# Fitting a nanobody to an antibiotic biosynthesis monooxygenase

This site on an Actinomycetota antibiotic biosynthesis monooxygenase poses a mixed chemical problem: greasy side chains lie among charges of both signs, across helices, strands and a loop. A binder must cover the former while accommodating the latter.

Target: MSEQGGPLFLVVTIKPRPDKRAEAEAQLQSMRRHTLEEPGCVFMHLVQPEDDPDNWVMLEMFRSRAAWNEHMRQPYNTEGNKILEDLLREPSDLRFLTEK

Starting nanobody: QVQLVESGGGPVEAGGSLRLSCAASGRTSYIRNIAWFRQAPGKEREFLSVLYVLLDETSIADSVKGRFTMSRDPAKITVYLQMNGLKPEDTAVYYCAAGHVFAIDGVGDEDEYDDWGQGTQVTVSS

Predicted complex (target, then binder):
């Protein structure tokens, strides 16, 4: 099997505006709660680096690339990303990882 | 903060083909959607196609489906618009546009795009 059948991990860097941190956190947690109900989502954790408290990280695992693609199409994700645009200093940075 | 440069336009006879290119530079890792639009004289901009960068999928407008195809260079954020069976009504300035928010609904709206190229002229003669 040479395709993306295995799990997909993401490290998402999120840069909230200083004056919008509470709103950004609430929006991200709302999106996270919906995403955790998807059969293809294994985990999502919104975390904060101890040495970089101005930036956040969403640690994500999906069962497959196809599961992540389906997640991206969900209305709470597309609508949530539009809301986040005004709450973040810059677009989120997505880093895709595959299991070794 | 993304610069887009279109190329490949020019005169072409009806029935002919052209391939447009759009080269992106700058903060290209933030691009979520990259699209082709066109604007004929006296008309509003018309959405033609989009690449959903994170999904590696394209969609094409019904008006040009079967004649136009969008693709990309996997090594760089360079996208192409292959135009076949060109007609005089395809005469327009063609634009490349990039959006930083992933969108599906409303992806044909100009407001979803943050950066635009200067355009390349396509002129189709009878």
């Amino acid at each position: 099997m040479s395709e993306q059948g295995g799990p997909l991990f993401l490290v998402v860097t999120i840069k909230p505006r200083p004056d919008k941190r509470a709103e950004a956190e609430a929006q991200l947690q709302s999106m996270r709660r919906h995403t955790l109900e998807e059969p293809g989502c294994v985990f999502m954790h919104l975390v904060q680096p101890e040495d970089d408290p101005d930036n956040w990280v969403m640690l994500e695992m999906f069962r497959s690339r196809a599961a992540w693609n389906e997640h991206m199409r969900q209305p709470y994700n597309t609508e949530g990303n539009k809301i986040l645009e005004d709450l973040l200093r810059e677009p989120s940075d997505l880093r895709f990882l595959t299991e070794k | 903060q993304v610069q887009l440069v279109e190329s490949g336009g020019g005169p072409v006879e009806a029935g002919g083909s052209l391939r447009l290119s759009c080269a992106a530079s700058g903060r290209t890792s933030y691009i979520r959607n990259i699209a082709w639009f066109r604007q004929a004289p006296g008309k509003e901009r018309e959405f033609l196609s989009v690449l959903y960068v994170l999904l590696d999928e394209t969609s094409i407008a019904d008006s040009v489906k079967g004649r136009f195809t969008m693709s990309r260079d996997p090594a760089k954020i360079t996208v192409y618009l292959q135009m076949n069976g060109l007609k005089p009504e395809d005469t327009a300035v063609y634009y490349c546009a990039a959006g930083h928010v992933f969108a599906i609904d409303g992806v044909g709206d100009e407001d979803e795009y943050d950066d635009w190229g200067q355009g390349t002229q396509v002129t189709v003669s009878s």

All structures and outcomes here come from computed comparisons, not measurements. Numbering runs sequentially along each chain, rather than by an antibody scheme. Replacements are always in the nanobody, and each variant is compared with the working design, the best so far.

## Variant 1

Problem: Do Gly99→Val and Val107→Pro in CDR3 weaken binding?

Solution: Yes, the prediction is far weaker binding, with no reliable pose. Neither original residue steadily touches the target, so contacts offer no explanation. Added bulk or backbone stiffness may reshape the loop.

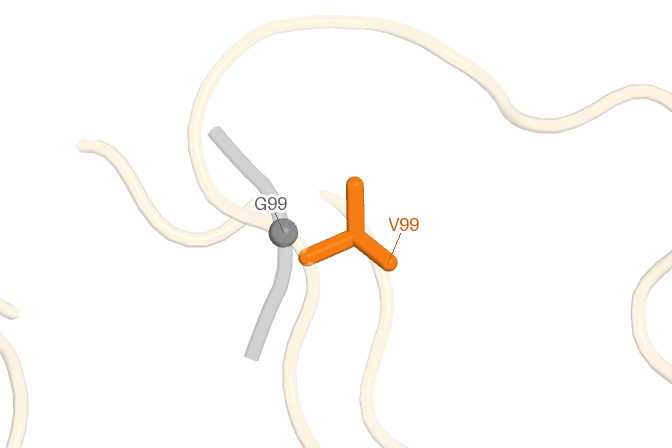
Gly99→Val, with old side chains gray, new ones orange and target residues blue, though none is near enough to appear here. Only one of the repeated predictions is pictured each time, with dashes for its possible hydrogen bonds; the text goes by what most predictions agree on, which may be fewer bonds.

## Variant 2

Problem: How do Glu57→Phe in CDR2 and Val101→Ile in CDR3 change affinity?

Solution: They probably lower it greatly, leaving the pose uncertain. Phenylalanine cannot keep Glu57's salt bridge to target Arg73, and isoleucine may crowd Val101's place against target Asn81, Lys82 and Glu85.

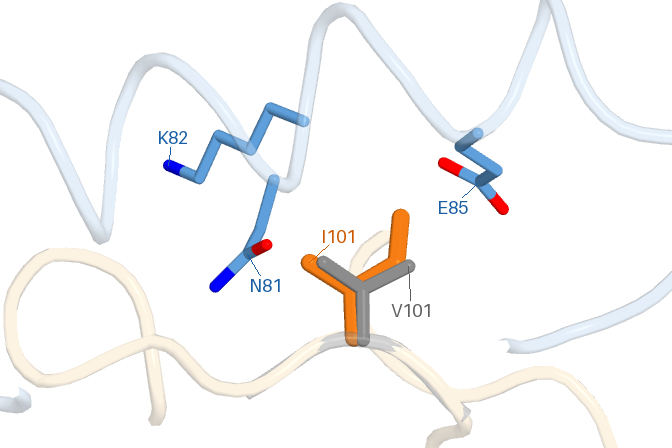
Val101→Ile, overlaid on the earlier pose, beside target Asn81, Lys82 and Glu85.

## Variant 3

Problem: Does a variant with Leu54→Gly in CDR2 and Phe102→Leu in CDR3 lose or gain affinity?

Solution: It is predicted to lose a great deal, and no dependable pose emerges. Leu54 rests on target Trp68 and Phe96, and Phe102 on target Met72 and Thr78. Shrinking both likely sacrifices hydrophobic packing.

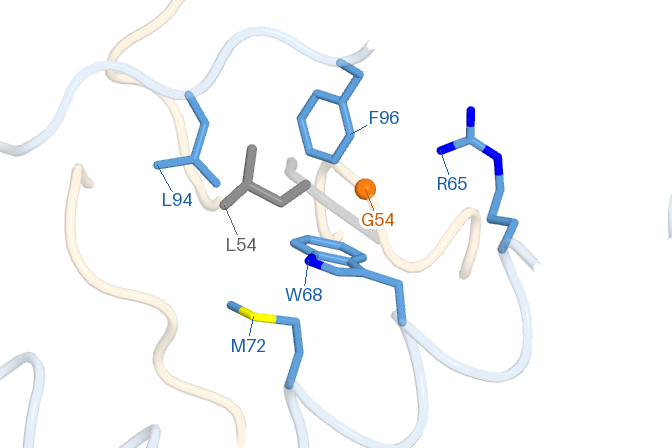
Leu54→Gly near target Trp68, Leu94 and Phe96.

## Variant 4

Problem: Would Ser29→Pro in CDR1 with Glu57→Met bind better or worse?

Solution: Far worse, by prediction, with no settled placement. Neutral methionine gives up the charge pair with target Arg73. Ser29 has no steady contact, but proline could distort its loop.

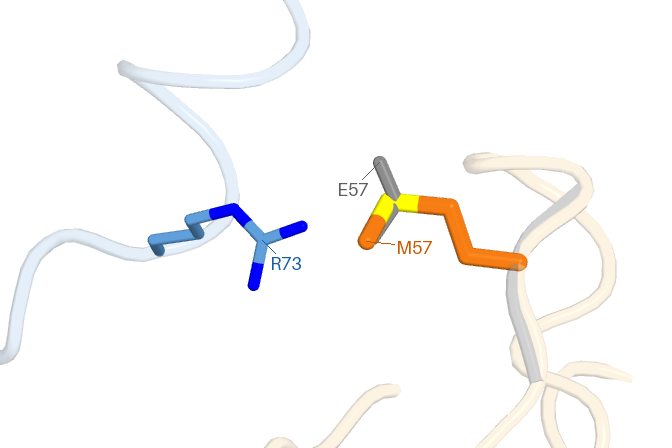
Glu57→Met, overlaid on the earlier pose, beside target Arg73.

## Variant 5

Problem: Do Tyr30→Asp and Arg32→Phe in CDR1 undermine the working design?

Solution: Yes, severely in the model, which finds no convincing pose. Tyr30 lies against target Glu90 and Pro91 and hydrogen-bonds to Glu90, which aspartate could repel. Phenylalanine cannot supply Arg32's hydrogen bond to the backbone of target Ser92.

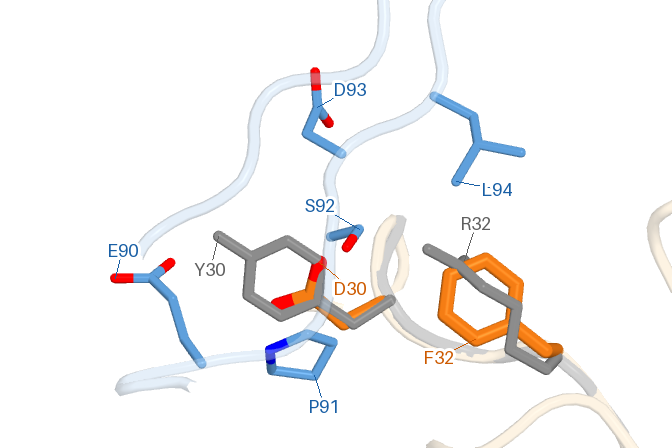
Tyr30→Asp and Arg32→Phe, overlaid on the earlier pose, along target Glu90 to Leu94.

## Variant 6

Problem: Do Leu54→Trp and Phe102→Ala make a weaker binder?

Solution: Yes, a much weaker one is predicted, without a trustworthy pose. Alanine removes the ring covering target Met72 and Thr78, while tryptophan may be too large beside target Trp68 and Phe96.

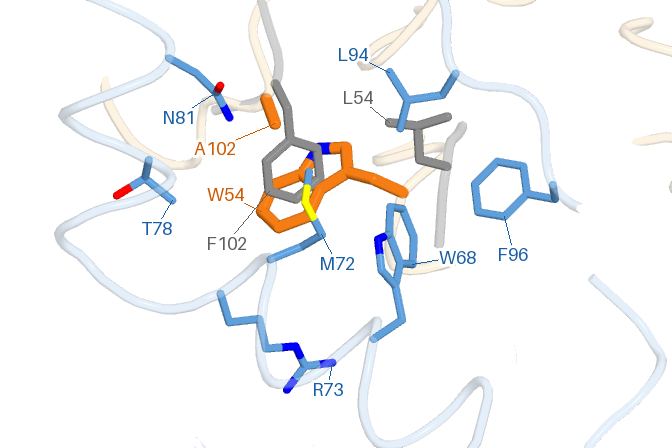
Leu54→Trp and Phe102→Ala near target Trp68, Met72, Thr78 and Phe96.

## Variant 7

Problem: How do Leu54→Phe and the CDR3 replacement Asp114→His change affinity?

Solution: They are predicted to raise it, and this becomes the working design. Phe54 keeps the contacts with target Trp68 and Phe96 and also reaches Leu94. Asp114 places a negative charge near target Glu85, whereas His114 hydrogen-bonds to it. Fuller packing and relieved repulsion may both contribute.

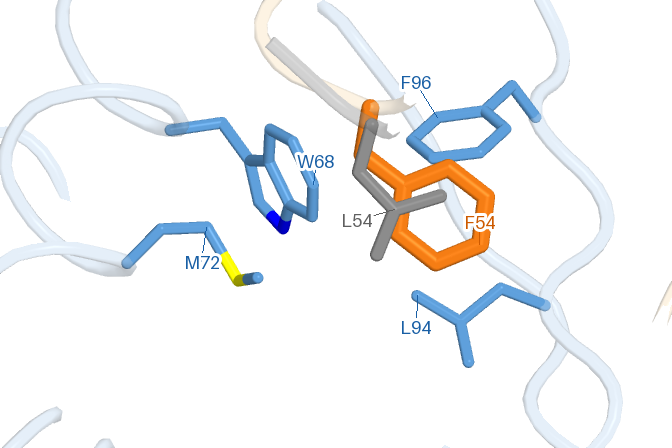
Leu54→Phe among target Trp68, Met72, Leu94 and Phe96.

## Variant 8

Problem: Is affinity lost or gained with Phe54→Trp and Leu55→Asp in CDR2?

Solution: Much of the predicted affinity is lost. Trp54 retains only target Trp68. Leu55 nestles against target Asn69 and Met72, but aspartate merely grazes Asn69. Binder Glu57 also loses its salt bridge, and new CDR1 hydrogen bonds to target Ser92 and Asp93 apparently cannot compensate.

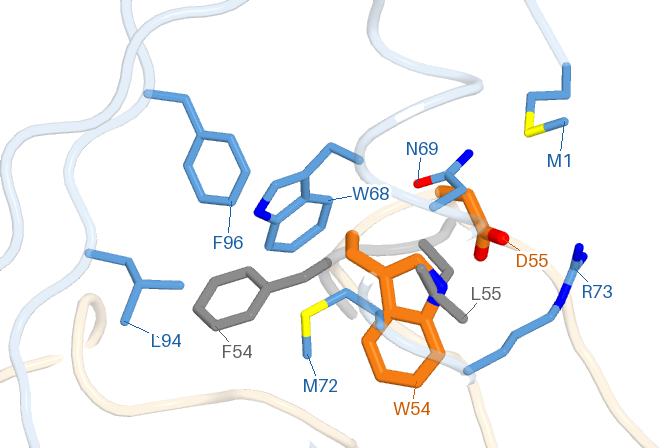
Phe54→Trp and Leu55→Asp near target Trp68, Asn69, Met72 and Phe96.

## Variant 9

Problem: Would Glu57→Ala with Asp105→Lys in CDR3 bind better or worse?

Solution: Much worse is the expectation, and the pose is unresolved. Alanine abandons target Arg73, and lysine brings like charge toward target Lys82, which Asp105 only brushes. Either could be responsible.

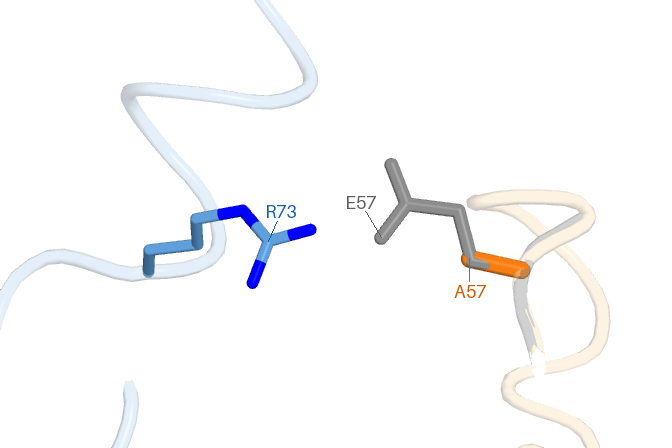
Glu57→Ala, overlaid on the earlier pose, beside target Arg73.

## Variant 10

Problem: Do Tyr30→His and Asp105→Phe undermine the working design?

Solution: Yes, predicted binding falls sharply, with no reliable placement. Histidine's smaller ring may cover target Glu90 and Pro91 less well, while phenylalanine puts a greasy group where an acid sits near target Lys82.

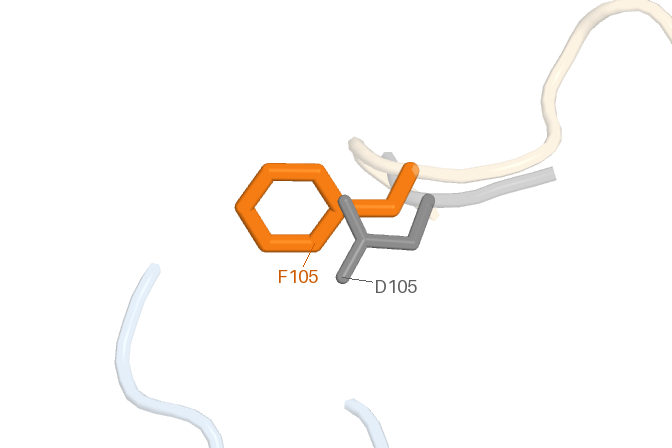
Asp105→Phe, overlaid on the earlier pose, with no target residue near enough to draw.

## Variant 11

Problem: Do Tyr30→Met and Phe54→Leu weaken binding?

Solution: Yes, it is predicted to be weaker. Met30 keeps target Pro91 but loses Glu90, and Leu54 no longer reaches target Leu94. Binder Arg27 regains its original salt bridge to Glu90, seemingly too little to offset these losses.

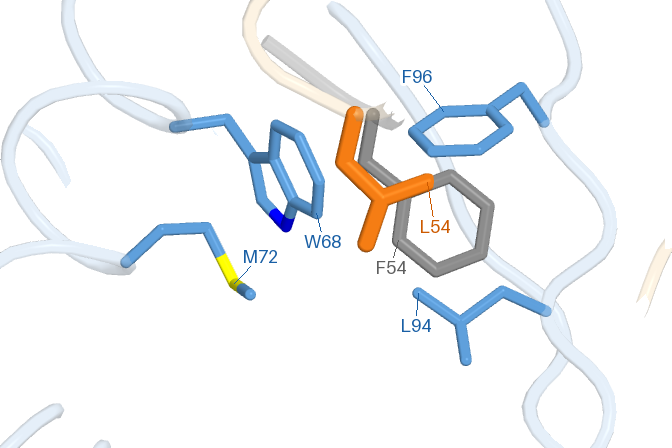
Phe54→Leu among target Trp68, Met72, Leu94 and Phe96.

## Variant 12

Problem: How do Tyr30→Val and Leu55→Glu change affinity?

Solution: They probably reduce it steeply, and the pose becomes doubtful. Valine lacks tyrosine's reach toward target Glu90, and charged glutamate likely suits target Met72 poorly, much as aspartate seems to in variant 8.

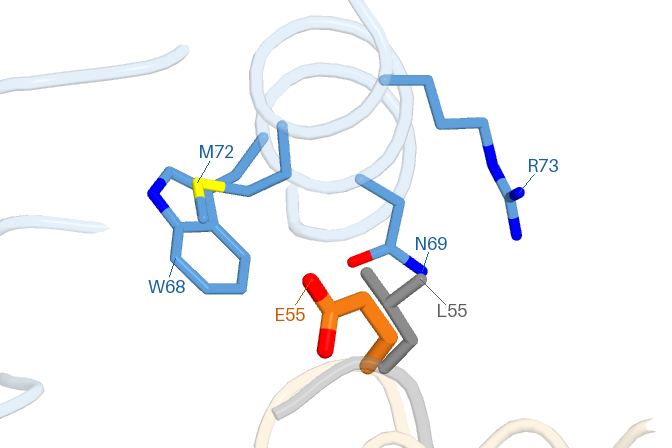
Leu55→Glu near target Trp68, Asn69, Met72 and Arg73.

## Variant 13

Problem: Do Ala103→Gly and Glu112→Asp in CDR3 cost or add affinity?

Solution: They cost a great deal in the prediction. Asp112 keeps the charge but seems too short for Glu112's salt bridge to target Lys82. Gly103 loses alanine's faint contact with that lysine and may loosen the loop. Binder Phe102 also trades target Thr78 for Leu94.

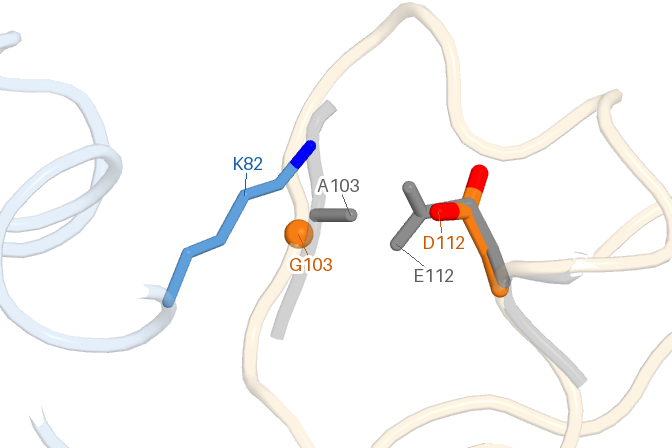
Ala103→Gly and Glu112→Asp near target Lys82.

## Variant 14

Problem: Would Tyr30→Thr with Phe54→Leu bind better or worse?

Solution: Worse, according to the model. Thr30 holds target Pro91 but not Glu90, and Leu54 again misses target Leu94. As in variant 11, two rings disappear together, so their separate costs are unknown.

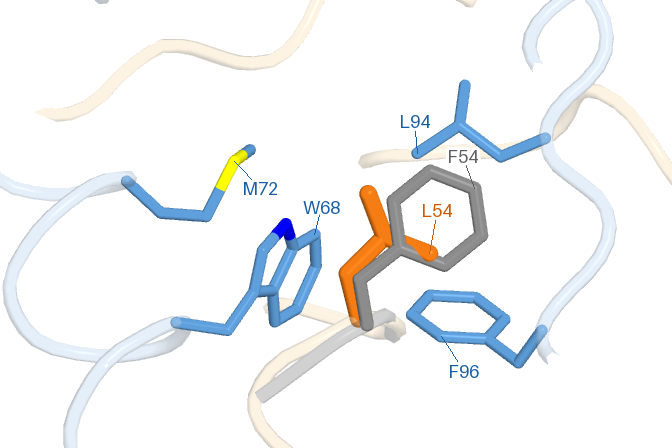
Phe54→Leu beside target Trp68, Met72, Leu94 and Phe96.

## Variant 15

Problem: Do Arg32→Gln and Ala103→Ser undermine the working design?

Solution: Yes, predicted affinity drops. Shorter glutamine loses the backbone hydrogen bond to target Ser92 and only skims Met72 and Leu94, while Ser103 has no steady contact. Binder Arg27 again pairs with target Glu90 without rescuing the variant.

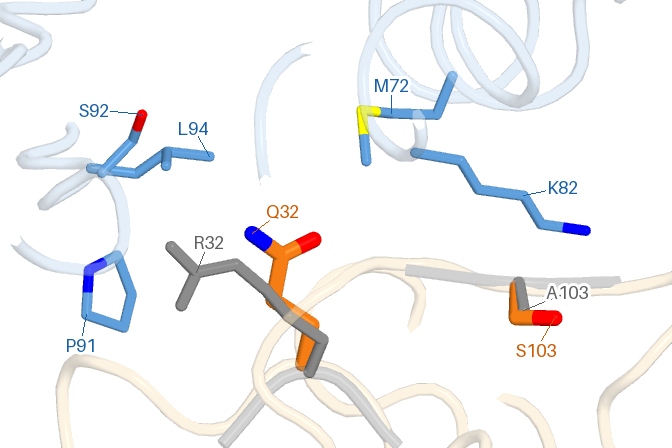
Arg32→Gln and Ala103→Ser near target Met72, Lys82, Ser92 and Leu94.

## Variant 16

Problem: Do Ser29→His and Tyr30→Trp make a weaker binder?

Solution: No, a stronger one is predicted, and it becomes the working design. Trp30 lies against target Glu90 and Pro91 without tyrosine's hydrogen bond, and His29 lightly touches target Asp93. The broader ring may matter more than that bond, though neither replacement is tested alone.

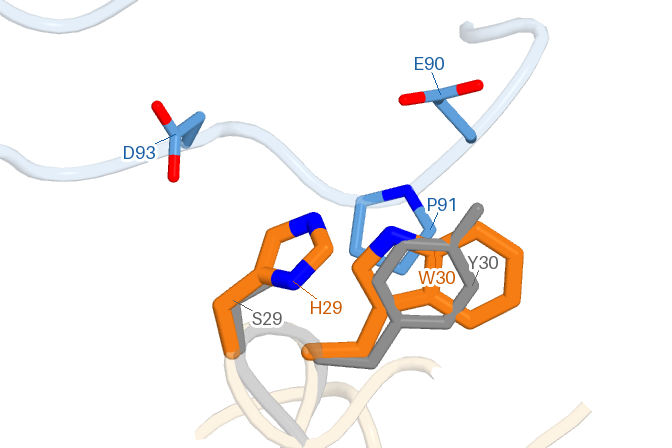
Ser29→His and Tyr30→Trp beside target Glu90, Pro91 and Asp93.

## Variant 17

Problem: How do Trp30→Tyr and His114→Asp change affinity?

Solution: They probably lower it substantially. Binder Tyr30 and Arg27 recover their polar links to target Glu90, but Asp114 swaps the hydrogen bond with target Glu85 for like-charge proximity. That repulsion, the smaller ring, or both may explain the drop.

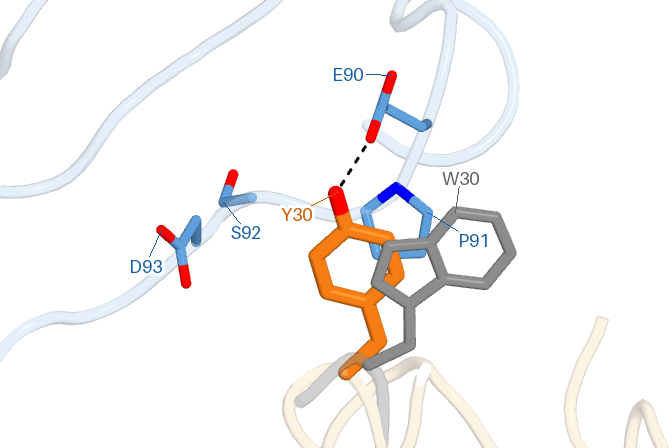
Trp30→Tyr beside target Glu90, Pro91, Ser92 and Asp93.

## Variant 18

Problem: Does the variant with Arg32→Leu and Glu112→Arg lose or gain affinity?

Solution: It is expected to lose heavily. Leu32 forfeits the hydrogen bond to target Ser92. Arg112 still touches target Lys82, but a like charge replaces the salt bridge, and binder Val101 loses contact with that lysine. Closer packing of binder His29 on target Asp93 appears insufficient to compensate.

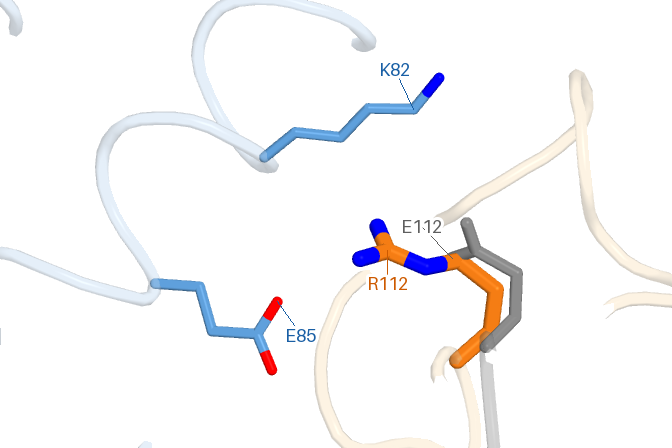
Glu112→Arg near target Lys82 and Glu85.

## The resulting design

Variant 16 is the best overall, carrying Ser29→His, Tyr30→Trp, Leu54→Phe and Asp114→His. Its interface is modelled with confidence and is predicted to bind better than the starting one.

Final nanobody: QVQLVESGGGPVEAGGSLRLSCAASGRTHWIRNIAWFRQAPGKEREFLSVLYVFLDETSIADSVKGRFTMSRDPAKITVYLQMNGLKPEDTAVYYCAAGHVFAIDGVGDEDEYHDWGQGTQVTVSS

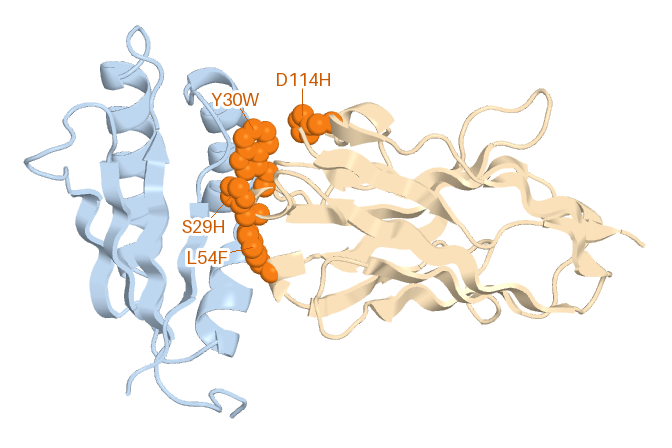
The final complex, with the target pale blue, the binder pale orange and side chains that differ from the start as orange spheres.

## What this target wants

Because replacements come in pairs, single-position preferences are inferences. For packing, the predictions favor a broad ring at binder position 30 over target Glu90 and Pro91, and phenylalanine at 54 against target Trp68, Leu94 and Phe96. They also favor keeping binder Leu55 and Phe102 on target Met72, and Val101 against the helix bearing Lys82. Binder His100 and Ile104, never varied, contact target Pro91 and Arg73.

For polar contacts, they favor binder Glu57 opposite target Arg73, Glu112 opposite Lys82, Arg32 at the Ser92 backbone, and a hydrogen-bond donor such as His114 beside Glu85.

They disfavor like charges facing target Lys82 or Glu85, acids at binder position 55, a shorter acid at 112, smaller side chains at 30 or 102, and either glycine or tryptophan at 54.